User: How does this starting nanobody sit on its target, an SMc04008-like domain-containing protein?

Target: MDDATRTELEAAAFRAMRDHLRARTDVQNIDMMNLAGFCRNCLSRWYQEAAEARGVPMDKETARELVYGEPYDQWRAKHQTEASDAQKAAFARSHAEH

Nanobody: EVQLLESGGGEVQPGGSLRLSCAASGFTFSSYIMSWYRQAPGKQREWVSTIRDDGKIKYAESVKGRFTISRDNAKNTLYLQMSSLRAEDTAVYYCAAASVDYRTGTYKAYWGQGTLVTVKP

The two are predicted to dock like this:
Amino acid sequence: MDDATRTELEAAAFRAMRDHLRARTDVQNIDMMNLAGFCRNCLSRWYQEAAEARGVPMDKETARELVYGEPYDQWRAKHQTEASDAQKAAFARSHAEH
Amino acid sequence: EVQLLESGGGEVQPGGSLRLSCAASGFTFSSYIMSWYRQAPGKQREWVSTIRDDGKIKYAESVKGRFTISRDNAKNTLYLQMSSLRAEDTAVYYCAAASVDYRTGTYKAYWGQGTLVTVKP
Repeated sequence: MDDATRTELEAAAFRAMRDHLRARTDVQNIDMMNLAGFCRNCLSRWYQEAAEARGVPMDKETARELVYGEPYDQWRAKHQTEASDAQKAAFARSHAEH
Repeated sequence: EVQLLESGGGEVQPGGSLRLSCAASGFTFSSYIMSWYRQAPGKQREWVSTIRDDGKIKYAESVKGRFTISRDNAKNTLYLQMSSLRAEDTAVYYCAAASVDYRTGTYKAYWGQGTLVTVKP
């Protein structure tokens, strides 16, 4: 498998993951952080960092919009809930020894 | 053809002011996200400020309170008013334009040629 084909396959897998996360509006970013150590905003940051490394101008808000599929403030207003004490405690435990 | 042409660079004393302009052509200016970036000698290009098509503005922390970004959609021109300039602001400043179609995921992005700003030591 050549590099160009591998890149296309990885991009297709990313788009599938992105679209899945867009559909799972019941899953909060803090839940993802507690479970897997990354969230939608981490994907946005990685996207922006890859853009910068390749000389593509992309600001943080644009990178979020590419991942979320809408302006981030709109997504937050519709779907993000305040973190519970249990979620905050889990987050503190998962990051206490790193 | 897309063109972004910066102007207004030059030498200035510490504490001084400059106004950069970026004349845009070849695209619908009012629908594009416009940004300033800068690159100091030997360093990676860094983001400075963005003004979006809906008017939302953001600044890098290093320039907040000193730089003001604005756009004039009737003149297809982006501006950066720089004040309280410091030696670390010495860089080539680049205009950038970007457009995203969220439905298709298409992203278009363009750089200008750059204009040099030198703040004397």

Advisor: All structures and binding outcomes here are computed, not measured. Numbering runs sequentially along each chain, without an antibody scheme.

The binder's framework residues Tyr37 and Trp111 join Ala96 and Ala109 of CDR3 around Pro57, in a target loop. Nearby, CDR2 meets target Asp59, while CDR3 extends along the helix carrying Thr62, Glu65 and Leu66.

User: Binder Val100, in CDR3, rests against target Leu66. Would V100L disrupt binding?

Advisor: No, it is predicted to enhance binding. Leucine keeps Leu66 and also reaches target Thr62 and Glu65, so its extra length probably covers the helix better. Binder Tyr102 meanwhile loses its hydrogen bond and packing with target Glu65 and picks up Glu70. This becomes the parent sequence, the base for further mutations.

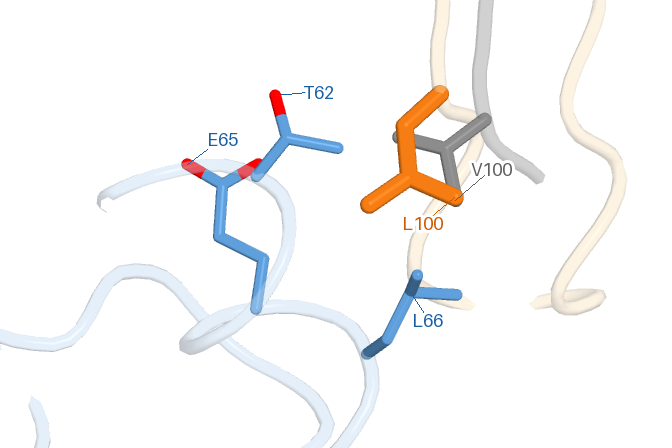
V100L beside target Thr62, Glu65 and Leu66, with the old side chain gray, the new one orange and target residues blue. Each close-up shows one of several predicted models, with close polar atoms joined by dashes; the description keeps to bonds found in a majority of the models.

User: Lys58 in CDR2 has no lasting target contact. Tell me whether K58E affects binding.

Advisor: It seems to: predicted binding weakens, and no reliable pose emerges. Reversing the charge near an acidic surface might be unfavorable in this parent sequence, but no contacts confirm that. Lys58 stays.

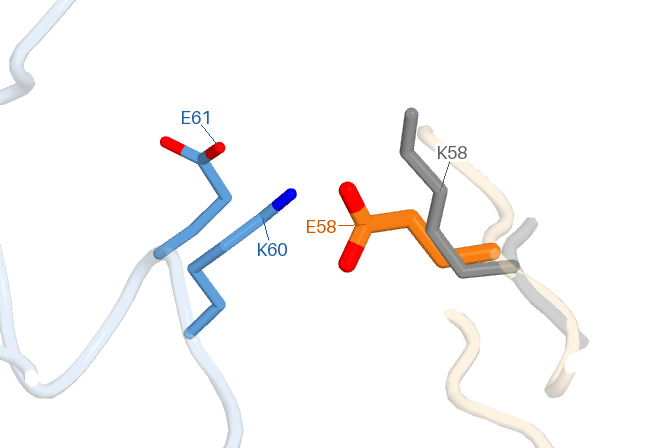
K58E with target Lys60 and Glu61.

User: Ile33 in CDR1 grazes target Asp59 and Thr62. Does I33L tend to improve or spoil binding?

Advisor: It tends to spoil it, in the prediction. Leucine brushes only Thr62. Binder Trp47 and Thr50 gain contacts with target Asp59, but binder Arg52 loses its salt bridge there, its packing on Glu61 and its hydrogen bond to Thr62. Isoleucine may help position Arg52, and it stays.

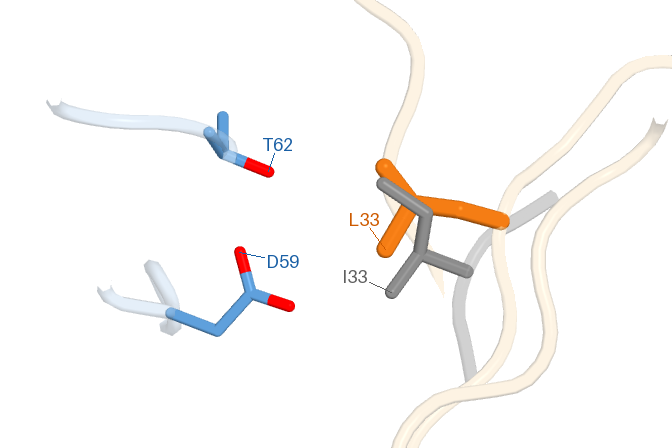
I33L with target Asp59 and Thr62.

User: In CDR3, Tyr102 lies against target Gly69, Glu70 and Pro71, while Gly105 skims target Leu66 and Tyr110 skims Pro57. Would Y102N/G105I/Y110W disrupt binding?

Advisor: Yes, modelled binding weakens, so the parent sequence stands. There is no dependable pose. Isoleucine might crowd the glycine's space, but this step cannot separate the three mutations.

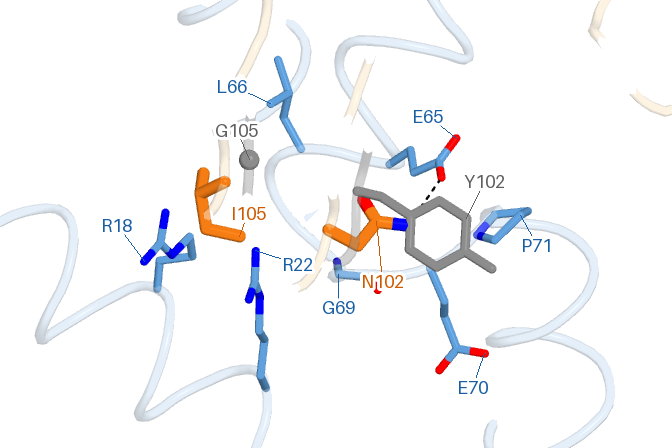
Y102N and G105I with target residues including Arg22, Leu66, Gly69 and Glu70.

User: Thr50 in CDR2 sits against target Asp59. Tell me whether T50H affects binding.

Advisor: It seems to: predicted binding weakens sharply, and the binder cannot be placed with confidence. A histidine ring is probably too large for the space beside Asp59. Thr50 is kept.

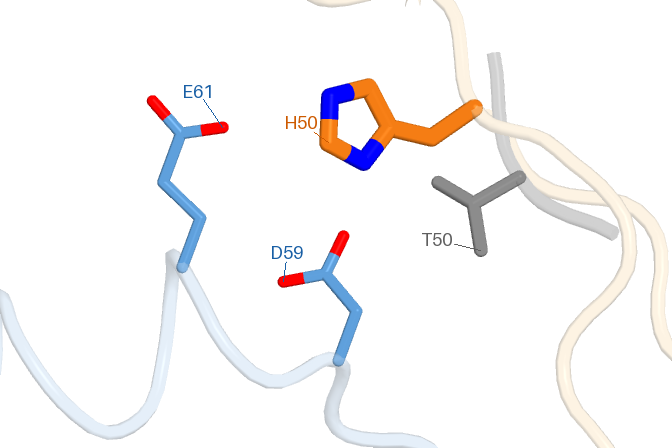
T50H with target Asp59 and Glu61.

User: Asp53 and Lys58 in CDR2 have no stable target partners, and binder Tyr102 still meets target Gly69, Glu70 and Pro71. Could you tell me whether D53P/K58E/Y102S tends to improve or spoil binding?

Advisor: It tends to improve predicted binding, and all three enter the parent sequence. Ser102 packs against target Glu65 and Gly69 and hydrogen-bonds to the Gly69 backbone. The binder's backbone now bonds to target Arg22 through Ser102 and Arg103, and to Arg18 through Thr104. Binder Trp47 gains packing on target Asp59, although Arg52 lets go of target Asp59 and Glu61, and Leu100 of Thr62.

The small serine plausibly lets CDR3 settle closer, and Pro53, still without a contact, may stiffen CDR2. Glu58 touches target Glu61 despite the like charges there and on Asp59. Since K58E alone was unfavorable, context may matter, and no single mutation can take the credit.

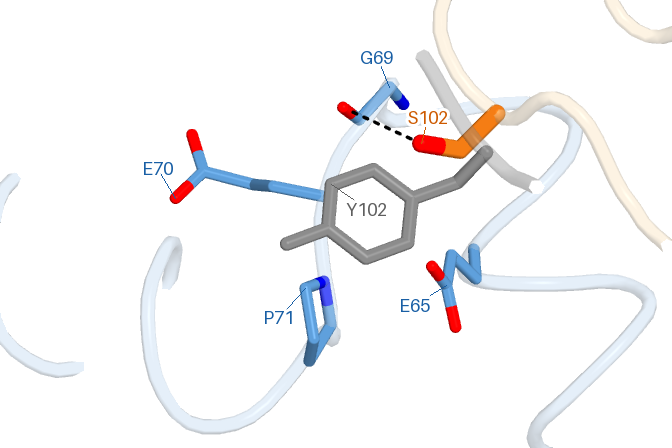
Y102S with target Glu65, Gly69, Glu70 and Pro71.

User: Binder Ile33 still lightly touches target Asp59 and Thr62. Would I33H disrupt binding?

Advisor: Yes, predicted binding is badly disrupted. Histidine makes the same light contacts, but hydrogen bonds disappear between binder Arg52 and target Thr62, and between binder Thr104 and target Arg18. Both replacements unsettle Arg52, suggesting that isoleucine's shape supports its neighbors. Ile33 remains.

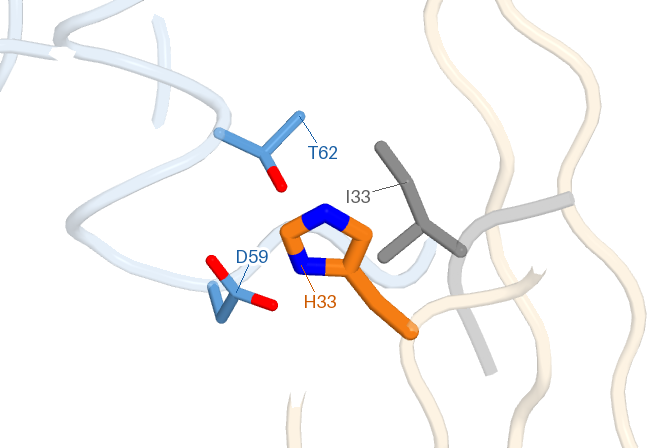
I33H with target Asp59 and Thr62.

User: Binder Ser102 bonds to target Arg22 and Gly69, and Thr104 to Arg18. Tyr107, also in CDR3, covers target Val56, Met58 and Thr62 and bonds to the Pro57 backbone. Tell me whether S102Q/T104Q/Y107S affects binding.

Advisor: It seems to: computed binding falls steeply, with no trustworthy pose, and the set is dropped. Losing the tyrosine ring is a plausible cause, though the longer glutamines could also disturb the loop.

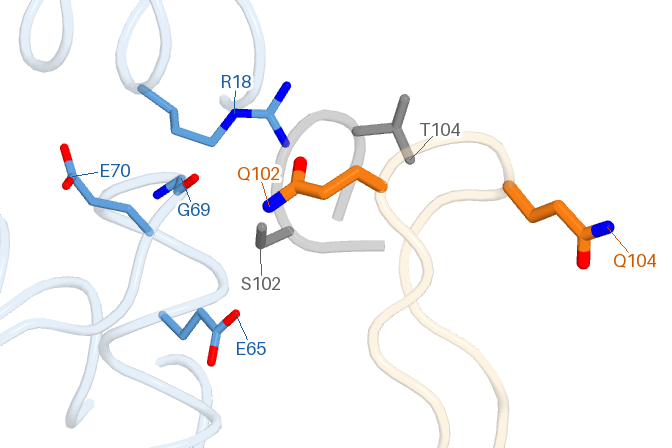
S102Q and T104Q laid onto the earlier design's pose, with target Arg18, Glu65, Gly69 and Glu70.

User: Binder Thr104 bonds through its backbone to target Arg18, Gly105 brushes Arg18 and Leu66, and Ala109 rests on Pro57. Does T104D/G105W/A109D tend to improve or spoil binding?

Advisor: It tends to spoil predicted binding severely, so none is kept. With no reliable pose, the cause is uncertain: aspartate may put a charge against the target's nonpolar proline, and tryptophan may not fit where glycine does.

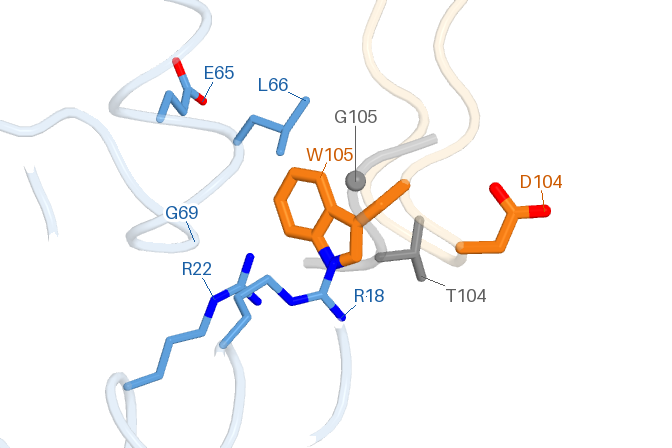
G105W and T104D laid onto the earlier design's pose, with target residues including Arg18, Arg22 and Leu66.

User: Binder Tyr110 only skims target Pro57. Would Y110W alone disrupt binding?

Advisor: No, it is expected to enhance binding, and it joins the parent sequence. Tryptophan touches Pro57 just as lightly, so the contacts don't explain the gain. Its earlier appearance in a losing trio shows how a combination can hide a useful mutation.

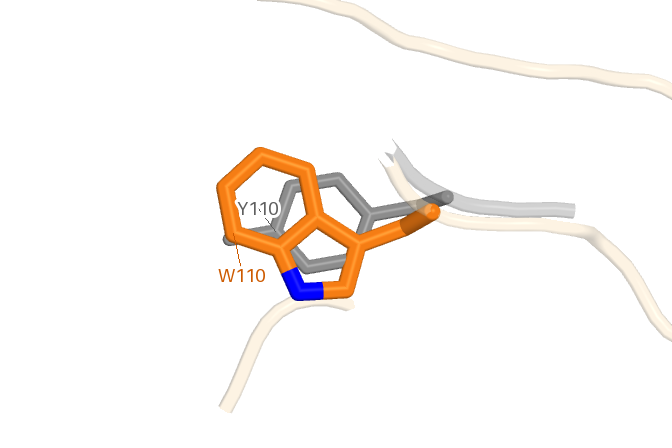
Y110W, with no target residue close enough to draw.

User: In the current parent sequence, binder Arg52 again forms a salt bridge with target Asp59 and contacts Glu61 and Thr62. Binder Glu58 touches Glu61, and Tyr107 spans the target's Pro57 loop and Thr62. Tell me whether R52G/E58S/Y107R affects binding.

Advisor: It seems to: predicted binding is far weaker, and no convincing pose appears. The step removes a positive charge suited to this acidic patch and puts another against nonpolar side chains. Either could be costly, and the parent sequence is unchanged.

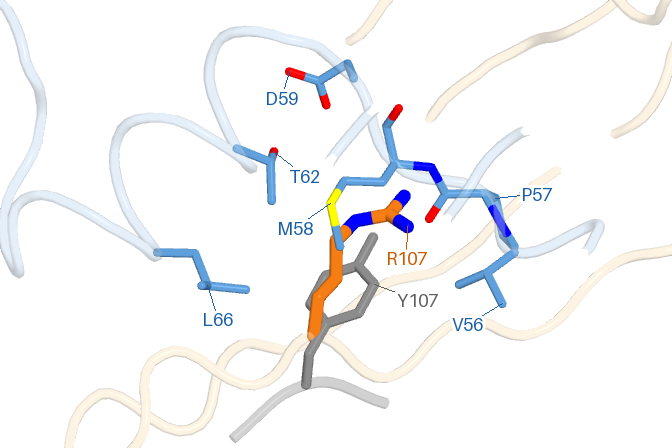
Y107R laid onto the earlier design's pose, with target residues including Val56, Pro57, Met58 and Thr62.

User: Thr106 in CDR3 makes no persistent target contact. Does T106Y tend to improve or spoil binding?

Advisor: It seems to do neither in the prediction. Tyrosine finds no partner either, probably because this side chain points away from the interface. Thr106 stays.

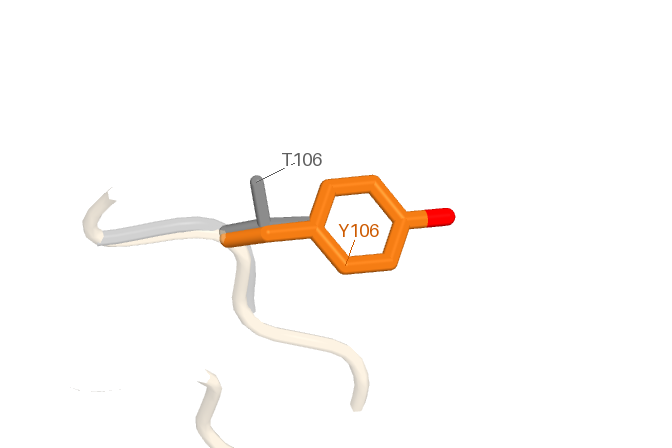
T106Y, with no target residue near enough to show.

User: Binder Glu58 touches target Glu61, Ser102 bonds to Arg22 and Gly69, and Tyr107 lies across Val56, Met58 and Thr62. Would E58G/S102Y/Y107T disrupt binding?

Advisor: Yes, modelled binding is heavily disrupted, without a dependable pose, and the set is discarded. Restoring Tyr102 may undo the loop's close approach, and threonine probably cannot span what Tyr107 does. Their separate effects are unresolved.

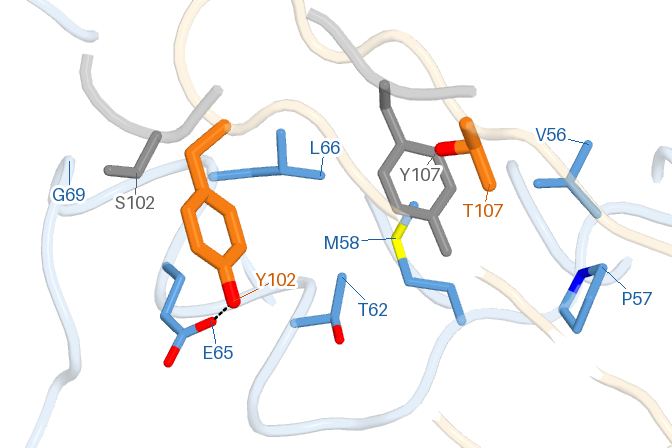
S102Y and Y107T with target residues including Pro57, Met58, Thr62, Glu65 and Gly69.

User: Lys108 in CDR3 has no regular target partner. Tell me whether K108T affects binding.

Advisor: It doesn't appear to: predicted binding is about the same. Threonine also makes no lasting contact, suggesting that the charge matters little here. Lys108 is retained.

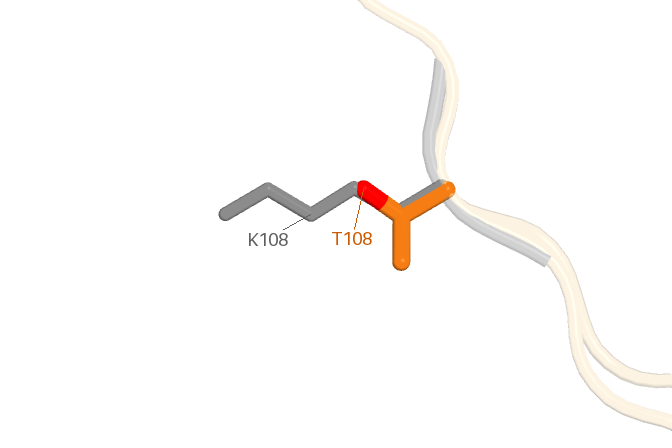
K108T, with no target residue within drawing range.

User: Ser31 in CDR1 also lacks a steady contact. Could you say whether S31T tends to improve or spoil binding?

Advisor: It is predicted to do neither. Threonine doesn't engage the target, so its added methyl group presumably has nothing to pack against. Ser31 stays.

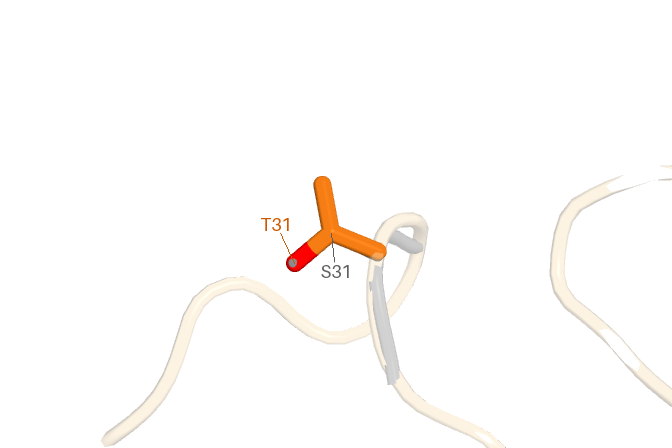
S31T, with no target residue close enough to appear.

User: Lys56 in CDR2 forms a salt bridge with target Asp73. Would K56A disrupt binding?

Advisor: No, computed binding looks undisturbed, although alanine loses the bridge and gains nothing. Exposed charge pairs often contribute little because water competes for both partners, which may apply here. The parent sequence keeps Lys56.

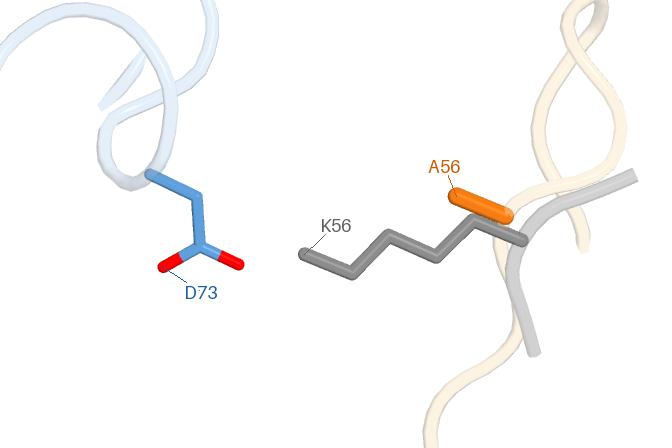
K56A with target Asp73.

User: Binder Gly105 just brushes target Arg18 and Leu66. Tell me whether G105Y affects binding.

Advisor: It seems to: predicted binding weakens greatly, leaving no reliable pose. The loop may need glycine's small size or its unusual backbone angles. That would also fit the losing combinations with isoleucine or tryptophan here. Gly105 remains.

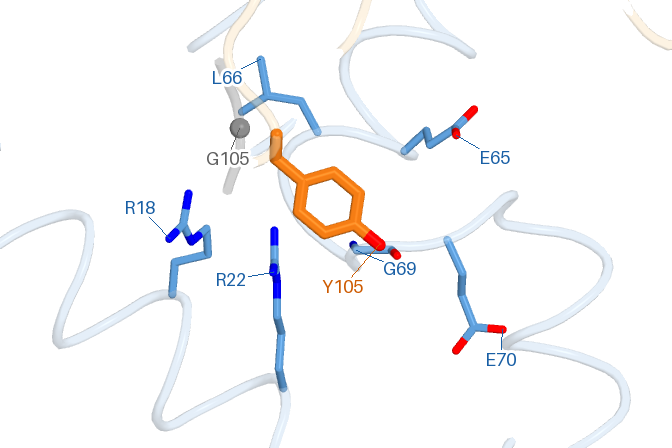
G105Y laid onto the earlier design's pose, with target residues including Arg18, Arg22, Glu65 and Leu66.

User: Binder Tyr107 packs against target Val56, Met58 and Thr62 and bonds to the Pro57 backbone. Does Y107L tend to improve or spoil binding?

Advisor: It tends to spoil predicted binding. Leucine only grazes those residues and loses the hydrogen bond, so being hydrophobic seems insufficient. Tyrosine's reach, ring and hydroxyl probably suit this site, consistent with the losing combinations carrying serine, arginine or threonine. Tyr107 stays.

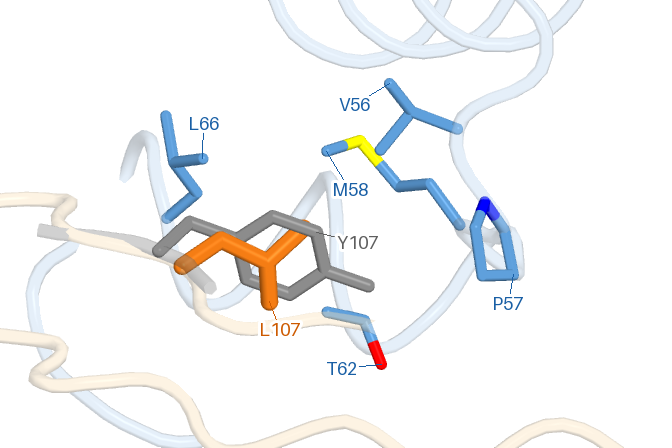
Y107L with target Val56, Pro57, Met58, Thr62 and Leu66.

User: Which design comes out best overall?

Advisor: The one carrying D53P/K58E/V100L/Y102S/Y110W. It is predicted to bind far better than the starting design, with moderate confidence in the modelled interface.

Its sequence: EVQLLESGGGEVQPGGSLRLSCAASGFTFSSYIMSWYRQAPGKQREWVSTIRPDGKIEYAESVKGRFTISRDNAKNTLYLQMSSLRAEDTAVYYCAAASLDSRTGTYKAWWGQGTLVTVKP

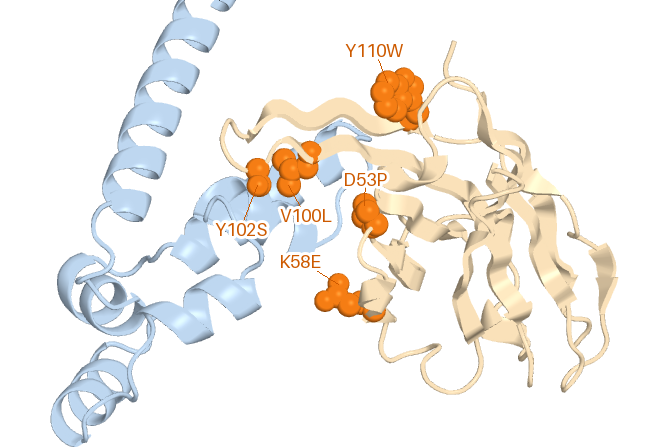
The final complex, with the target pale blue, the binder pale orange and side chains that differ from the start as orange spheres.

User: What does this target want from a binder?

Advisor: The predictions favor an aromatic and nonpolar cradle around target Pro57, formed by binder Tyr37, Ala96, Tyr107, Ala109 and Trp111. Of these, only Tyr107 is tested alone, and it outperforms leucine. Tryptophan is preferred at binder position 110, for reasons the contacts leave open.

Along the target helix, they favor leucine over valine at binder position 100. The best design also has a small polar Ser102 and keeps Gly105, in a loop whose backbone bonds to target Arg18 and Arg22. At target Asp59, it uses a compact Thr50 and a positive Arg52, apparently supported by Ile33.

They argue against bulk at binder positions 50 and 105, and against replacing Ile33 or Tyr107. The mutations tried at binder positions 31, 56, 106 and 108 make little predicted difference. Avoid judging a position by its contacts alone: the Lys56 salt bridge looks dispensable, while Ile33 and Gly105 hardly touch the target and look costly to change.